Q: The target is a stress-response A/B barrel domain-containing protein from Microbotryomycetes.

Target sequence: MVVHHIVLFKLKPELTQEQRDTFLPICQEGLAKVPYGTSDAMGPPIYDAKAAGYEYGLYRQLKDIEEFQAYRACPEHMSLITGIVAERVAEMVSFQIEA

Starting nanobody sequence: QVQLVESGGGLVQPGGSLRLSCAASGFTFGDEEVLFSGWFRQAPGQGLEAVAAIFDGGDILYYADSVKGRFTISRDNSKNTLYLQMNSLRAEDTAVYYCAALRPADPDSSTFRFYWGQGTLVTVSS

Predicted complex (target, then binder):
């Protein structure tokens, strides 16, 4: 069954406005290099007041749990986690469903 | 209260070795809920660089290209300590080294947070 991978990000409060503004395009560029998963969507919430402080959301489909594990373990994804995510993200929710 | 404390930094000659330690309190590195634990470094006037990391239970390891073959990350669950063994050190390895972990903010929280140590200085010089 397809894995629907959902991530919500809260950025570090001390970031400059430029660091906040460039988070999305840098993540999108990095995600495009990841060789696993399809149907990407990433962006800010439509309704800030209902977003519980999350500033960006990410959606990606993996064909099954095995592809999801390959996605998590690949060098391109690890580079995102150890790079811009570690540098700019204070907190995140990571949530997966099979449907 | 989550805390990470680095130790083992110091002055070493090129070609030498050091072992960094990061003692954790308030959580266990081996806990299934810890998504990431690792070492970062920052040289004077430079940005933060990821050095080595352990993902998901310890079976998945990351190393920066600049340290592959020279550095080894490991974890001792009985001491709740993360290690970085640094061999064949070069002047370019001079930096403050930080321990970090990505884990739940509280025992009951579904939100993950990055936690950072205060850093330990490594100087590689003749």
């Amino acid at each position: 069954m397809v894995v629907h991978h959902i991530v919500l990000f809260k950025l570090k409060p001390e970031l400059t406005q430029e660091q906040r503004d460039t988070f999305l395009p840098i993540c999108q560029e990095g995600l495009a290099k990841v060789p696993y998963g399809t149907s990407d969507a990433m962006g800010p919430p439509i309704y800030d007041a209902k977003a519980a402080g999350y500033e960006y959301g990410l959606y990606r489909q993996l064909k099954d749990i095995e592809e999801f594990q390959a996605y998590r373990a690949c060098p391109e994804h690890m580079s995102l986690i150890t790079g811009i995510v570690a540098e700019r993200v204070a907190e995140m929710v990571s949530f997966q469903i099979e449907a | 209260q989550v805390q990470l404390v680095e130790s083992g930094g110091g002055l070493v000659q090129p070609g030498g070795s050091l072992r960094l330690s990061c003692a954790a309190s308030g959580f266990t590195f081996g806990d299934e809920e810890v998504l990431f634990s690792g070492w970062f470094r920052q040289a004077p006037g430079q940005g933060l660089e990821a050095v080595a990391a352990i993902f998901d239970g310890g079976d998945i390891l990351y190393y920066a290209d600049s340290v592959k073959g020279r550095f080894t990350i490991s974890r001792d669950n009985s001491k709740n300590t993360l290690y970085l063994q640094m061999n064949s050190l070069r002047a370019e390895d001079t930096a403050v080294y930080y321990c970090a972990a990505l884990r739940p903010a509280d025992p009951d929280s579904s939100t993950f947070r990055f936690y950072w140590g205060q850093g330990t200085l490594v100087t590689v010089s003749s």

A: Every structure here, and every gain, loss or lack of change in binding, is computed rather than measured.

Q: The binder's Phe114, in CDR3, rests against target Val85, Ala86 and Val89 and shares a backbone hydrogen bond with Ala90. What is p.Phe114Leu likely to do to binding?

A: Likely diminish it. Leucine retains only the Ala86 contact, suggesting that it is too small to cover this hydrophobic patch.

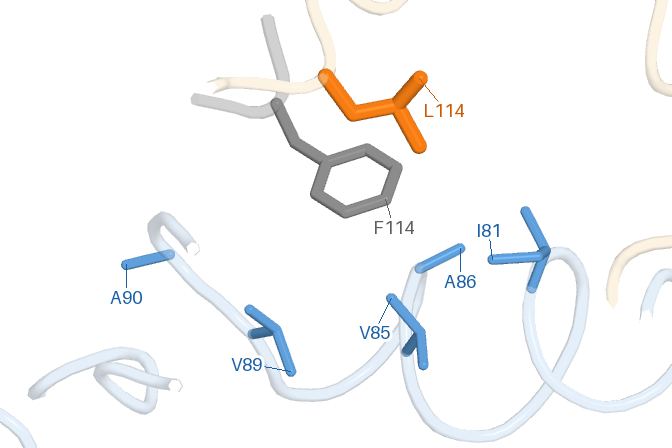
The p.Phe114Leu site, with the old side chain gray, the new one orange, and target residues including Val85, Ala86 and Val89 blue. These views use one predicted model apiece and draw its polar contacts as dashes; the text goes by what most predictions agree on, which may be fewer bonds.

Q: Binder Tyr62 touches target Met78 and Thr82, while binder Arg113 forms a salt bridge with target Glu91. True or false: p.Tyr62Asp/p.Arg113Asn weakens binding.

A: False; predicted binding barely shifts. Asp62 has no lasting contact, and Asn113 only grazes target Ala90 and Glu91. Binder Ser110 gains a backbone hydrogen bond to target Ser94, which binder Phe112 now also touches, perhaps compensating.

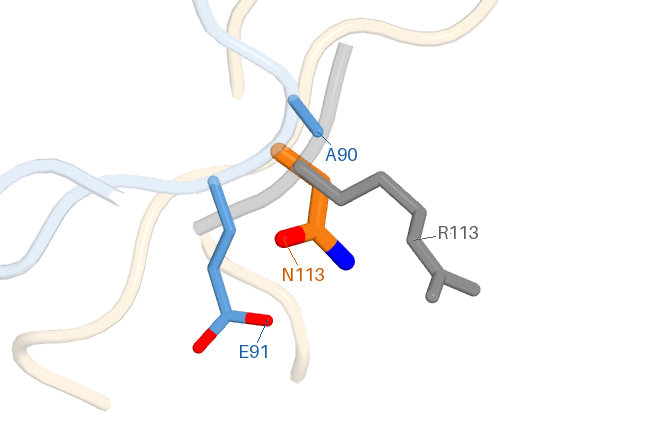
The p.Arg113Asn site beside target Ala90 and Glu91.

Q: Binder Phe36, in CDR1, lies on the target's helical Ile81 and Thr82. Does p.Phe36Gln do anything to binding?

A: Yes, it greatly weakens predicted binding. No reliable binding arrangement emerges, but a polar amide is plausibly a poor substitute for a ring against isoleucine.

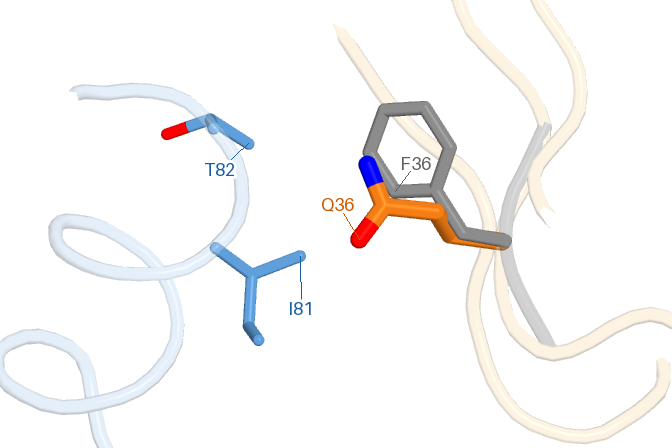
The p.Phe36Gln variant laid onto the earlier pose, with target Ile81 and Thr82.

Q: Binder Phe112 pairs backbones with target Met92, and binder Phe114 covers the hydrophobic patch. Is binding enhanced by p.Phe112Tyr/p.Phe114Trp?

A: No, it is predicted to be essentially unaltered. Both backbone bonds survive, and Tyr112 touches target Ser94. Trp114 trades target Val89 for Ile81, which binder Phe36 releases, so packing seems merely redistributed.

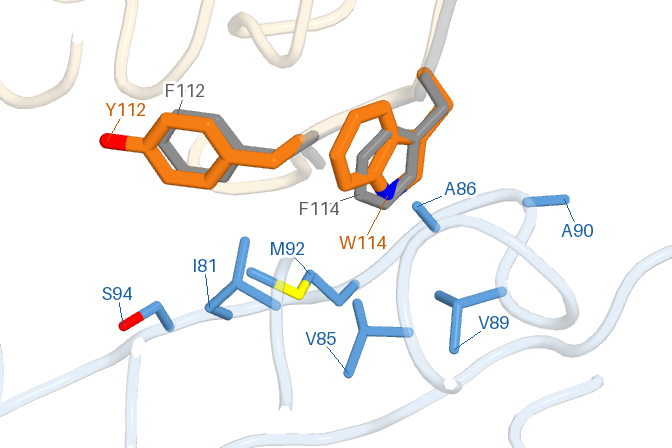
The p.Phe112Tyr/p.Phe114Trp sites with target Ile81, Val85, Met92 and Ser94.

Q: Binder Phe55, in CDR2, spans target Met78, Ile81 and Thr82; binder Thr111 touches target Glu91. Keep or toss p.Phe55Leu/p.Thr111Gln?

A: Toss; modelled binding worsens. Gln111 hydrogen-bonds to target Tyr54 and Glu91 and touches Val93, but Leu55 retains only Met78. Lost helix coverage may outweigh the new bonds.

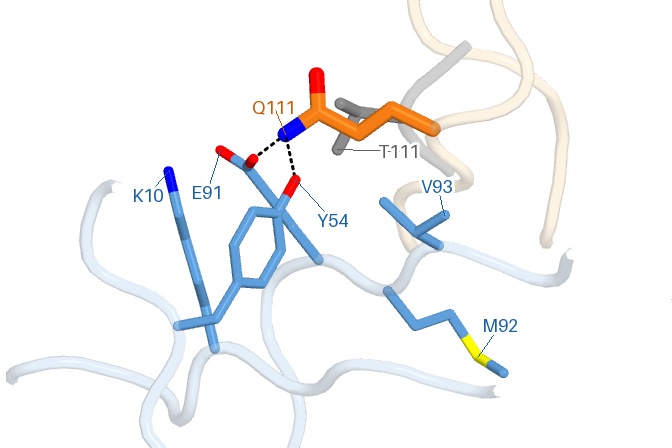
The p.Thr111Gln site with target Tyr54, Glu91 and Val93.

Q: Binder Phe112 and Phe114 hold the target's strand at Met92 and Ala90. What is p.Phe112Ala/p.Phe114Tyr likely to do?

A: Likely diminish binding sharply, leaving the binder's placement uncertain. Removing one ring could cost support, and adding a hydroxyl to the other could disturb hydrophobic packing.

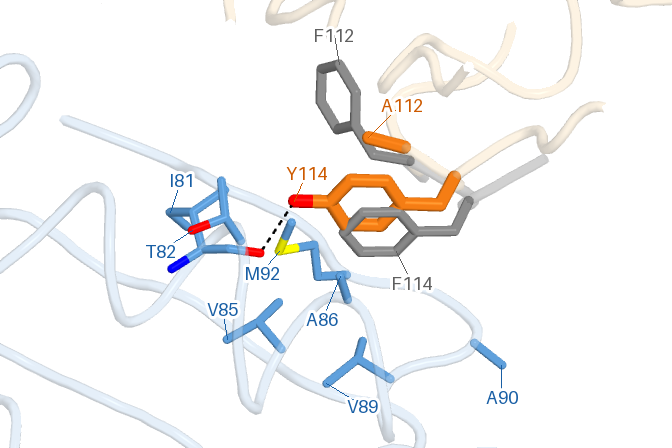
The p.Phe112Ala/p.Phe114Tyr sites with target Val85, Ala90 and Met92.

Q: True or false: p.Phe114Gln, replacing the binder's ring on target Val85, Ala86 and Val89, weakens binding.

A: True, it is predicted to become weaker. The binder sits differently, with Gln114 touching and hydrogen-bonding to target Thr82 and Met78, the latter bond going to the backbone. The amide apparently favors polar partners over the original patch.

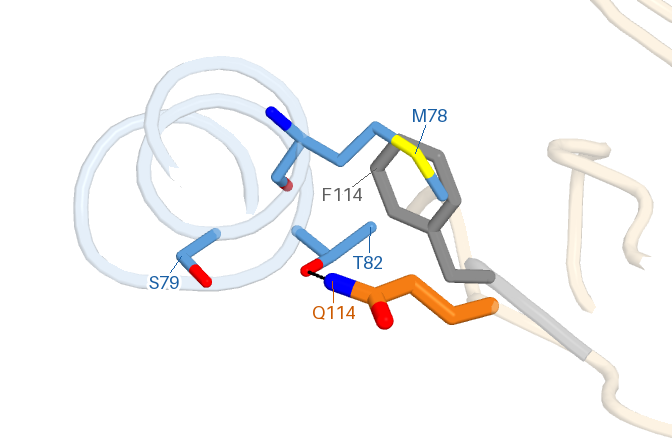
The p.Phe114Gln site with target Met78, Ser79 and Thr82, the old binder laid onto the new pose.

Q: Binder Thr111 and Arg113 both contact target Glu91. Does p.Thr111Phe/p.Arg113Asn affect binding at all?

A: Yes, computed binding falls steeply, with no dependable model of the complex. Asn113 also appears in a neutral variant, so crowding by Phe111 is a suspect, though its effect is not isolated.

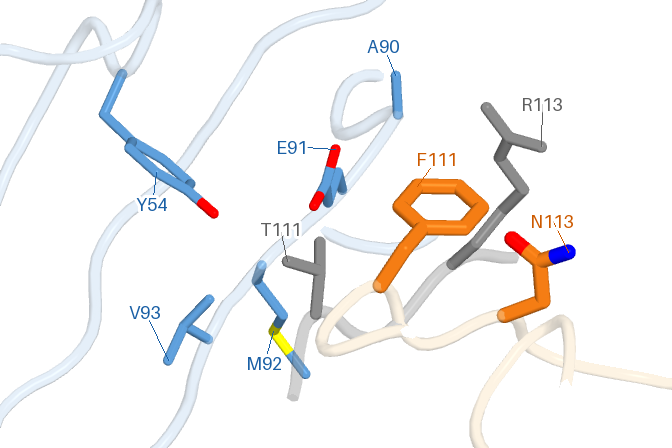
The p.Thr111Phe/p.Arg113Asn sites with target Tyr54, Glu91 and Val93.

Q: Binder Leu35 brushes target Arg72, while binder Phe114 occupies the hydrophobic patch. Is binding enhanced by p.Leu35Asp/p.Phe114Leu?

A: No, predicted binding is diminished. Asp35 gains a salt bridge and a backbone hydrogen bond with Arg72, but Leu114 again reaches only target Ala86. The charge pair seems unable to repay that loss.

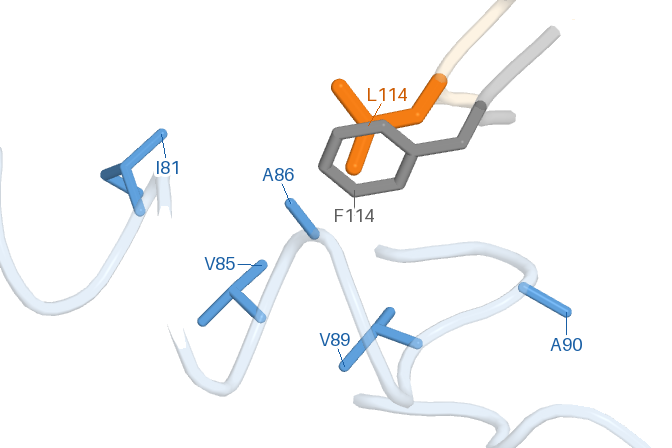
The p.Phe114Leu site with target Val85, Ala86 and Val89.

Q: Binder Asp56 and Arg113 form salt bridges with target Arg72 and Glu91, respectively. Keep or toss p.Asp56Gln/p.Arg113Asn?

A: Toss; binding is expected to worsen. Gln56 hydrogen-bonds to Arg72, and Asn113 scarcely reaches target Ala90 and Glu91. Neutral amides probably cannot replace both charge pairs.

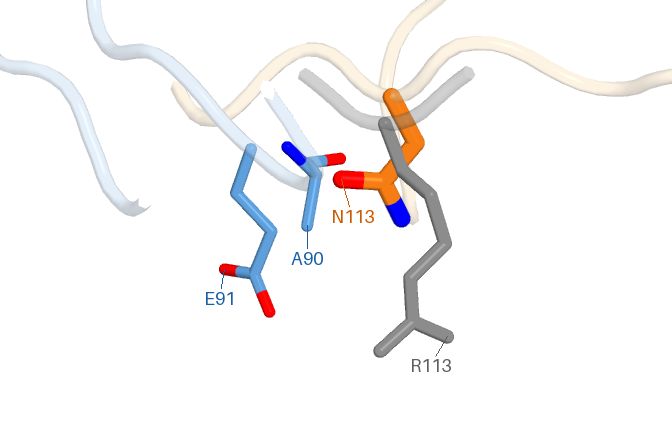
The p.Arg113Asn site with target Ala90 and Glu91.

Q: Binder Ser110 skims target Met92 and Val93, along the strand from the patch under binder Phe114. What is p.Ser110Phe/p.Phe114Arg likely to do?

A: Likely diminish binding severely. The complex is too uncertain for contacts to be read, but charge on the hydrophobic patch or bulk beside the strand could be responsible.

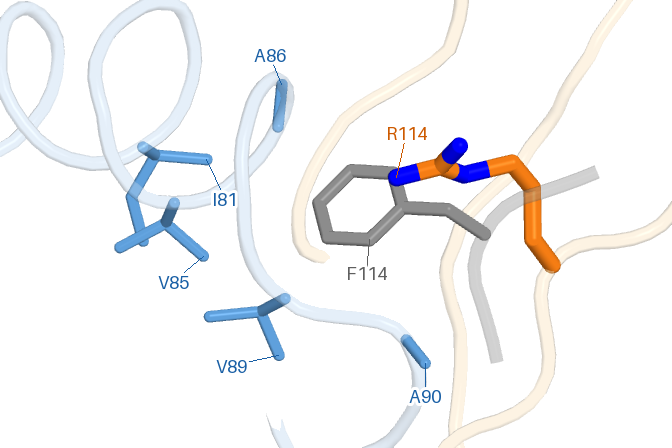
The p.Phe114Arg site with target Val85, Ala86 and Val89.

Q: Binder Ala53 just reaches target Thr82, a helical turn from the residues under binder Phe114. True or false: p.Ala53Tyr/p.Phe114Asp weakens binding.

A: True, predicted binding is far weaker, with no trustworthy placement. Burying aspartate would be costly, and tyrosine may not fit in alanine's space.

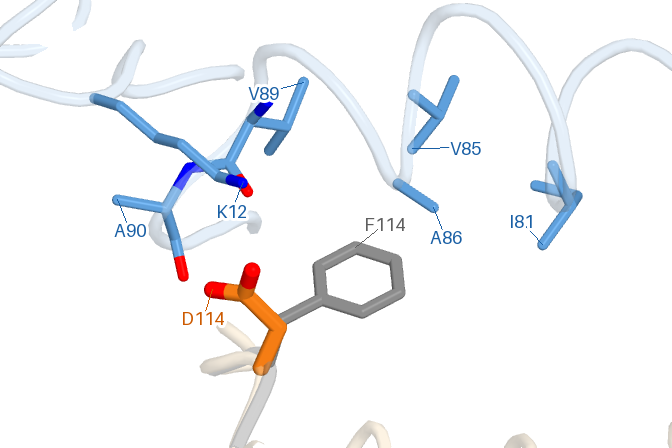
The p.Phe114Asp site laid onto the earlier pose, with target Lys12, Val85 and Val89.

Q: The working design is still the starting sequence, with its Thr111 against target Glu91. Does p.Thr111Leu do anything to binding?

A: Yes, it strengthens predicted binding, and this variant becomes the working design. Leu111 still touches Glu91. Target Ser94 gains a backbone hydrogen bond from binder Ser110 and packing from Phe112, although binder Phe36 loses target Ile81. Leucine may seat CDR3 better along the strand, but the same Ser94 contacts arise in a neutral variant, so they are an incomplete explanation.

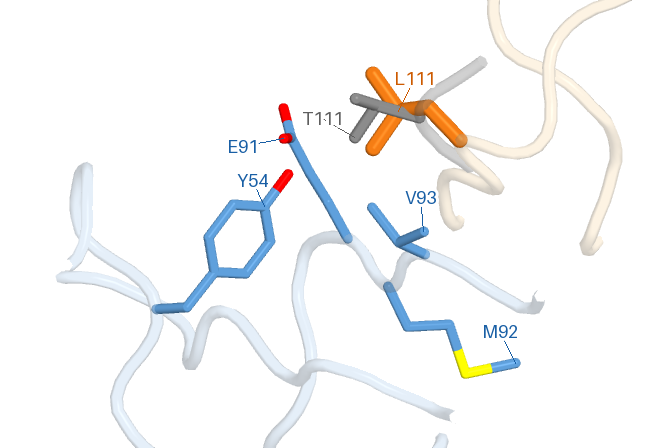
The p.Thr111Leu site with target Tyr54, Glu91 and Val93.

Q: Binder Ser110 now pairs backbones with target Ser94. Is binding enhanced by p.Ser110Gly?

A: No, modelled binding is greatly diminished. That bond disappears and Gly110 merely brushes target Met92 and Val93, though binder Tyr62 picks up target Met78. Glycine's flexibility probably makes the strand pairing harder to hold.

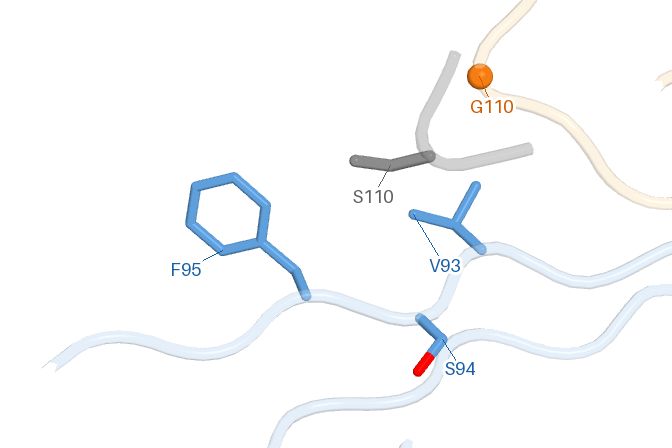
The p.Ser110Gly site with target Val93, Ser94 and Phe95.

Q: Binder Ser109 has no consistent contact with the target. Keep or toss p.Ser109Arg?

A: Toss; predicted binding worsens. Arg109 finds no stable partner either, while binder Phe112 gains packing against target Met92. These contacts do not explain the decline.

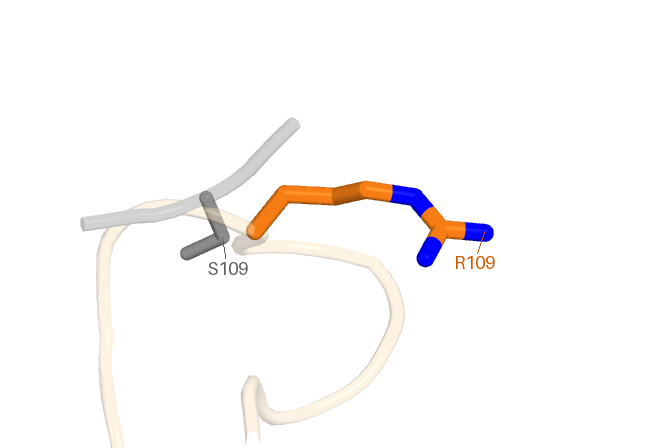
The p.Ser109Arg site, with no target residue near enough to draw.

Q: Binder Phe29 makes no persistent target contact, and binder Tyr62 rests on target Thr82. What is p.Phe29Leu/p.Tyr62Ser likely to do?

A: Likely enhance binding, so both changes join the working design. Neither new residue steadily touches the target, leaving the gain unexplained and neither change individually credited.

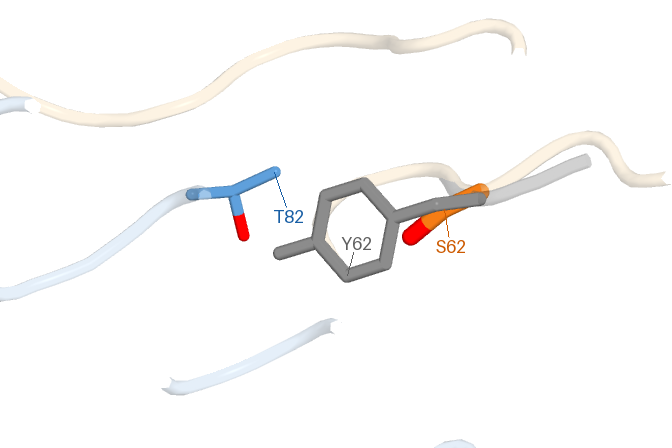
The p.Tyr62Ser site with target Thr82.

Q: This working design retains the backbone bond between its Ser110 and target Ser94. True or false: p.Ser110Gly weakens binding here.

A: True, computed binding becomes weaker. Gly110 loses the bond and only skims target Met92, Val93 and Ser94, again suggesting that too much flexibility loosens the pairing. Serine stays.

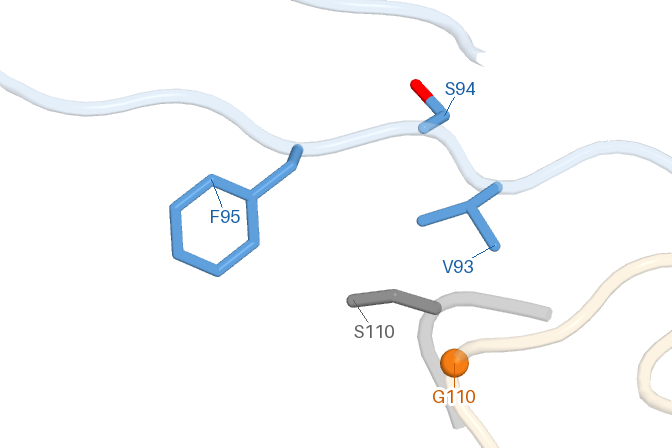
The p.Ser110Gly site beside target Val93, Ser94 and Phe95.

Q: Which design is best overall?

A: The one carrying p.Phe29Leu/p.Tyr62Ser/p.Thr111Leu, which has a confidently modelled interface and is predicted to bind far better than the start.

Its sequence: QVQLVESGGGLVQPGGSLRLSCAASGFTLGDEEVLFSGWFRQAPGQGLEAVAAIFDGGDILSYADSVKGRFTISRDNSKNTLYLQMNSLRAEDTAVYYCAALRPADPDSSLFRFYWGQGTLVTVSS

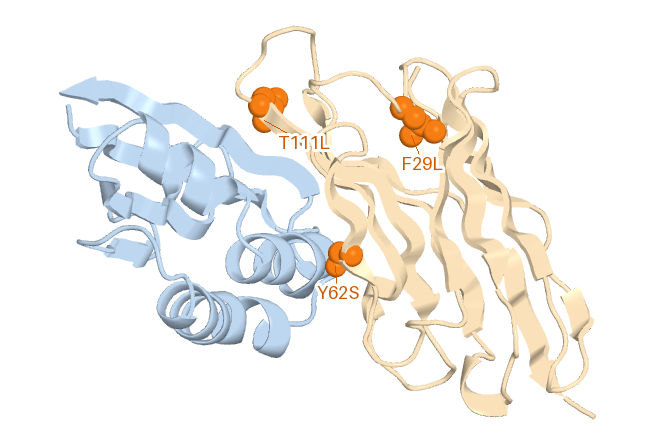
The final complex, with the target pale blue, the binder pale orange and the changed side chains as orange spheres.

Q: What does this target want from a binder?

A: The predictions favor hydrophobic cover over the target's helical surface from Met78 to Ala86, supplied by binder Phe36, Phe55 and Phe114, with Phe40, Ala50, Ile60 and Trp116 alongside. Position 114 seems to need a large hydrophobic ring: phenylalanine serves, and tryptophan is tolerated together with Tyr112.

They also favor CDR3 pairing with the target's strand, through backbone bonds from binder Ser110, Phe112 and Phe114 to target Ser94, Met92 and Ala90. Beside target Glu91, binder position 111 does better with leucine than threonine, and Arg113 supplies a salt bridge. Binder Leu29 and Ser62 are favored as a pair, for unclear reasons.

On the binder, the predictions argue against glutamine at 36, glycine at 110, arginine at 109, and leucine or glutamine at 114. Less directly, since the evidence comes from paired changes, they discourage charge at 114, shrinking Phe55, and removing the charges at 56 and 113 together.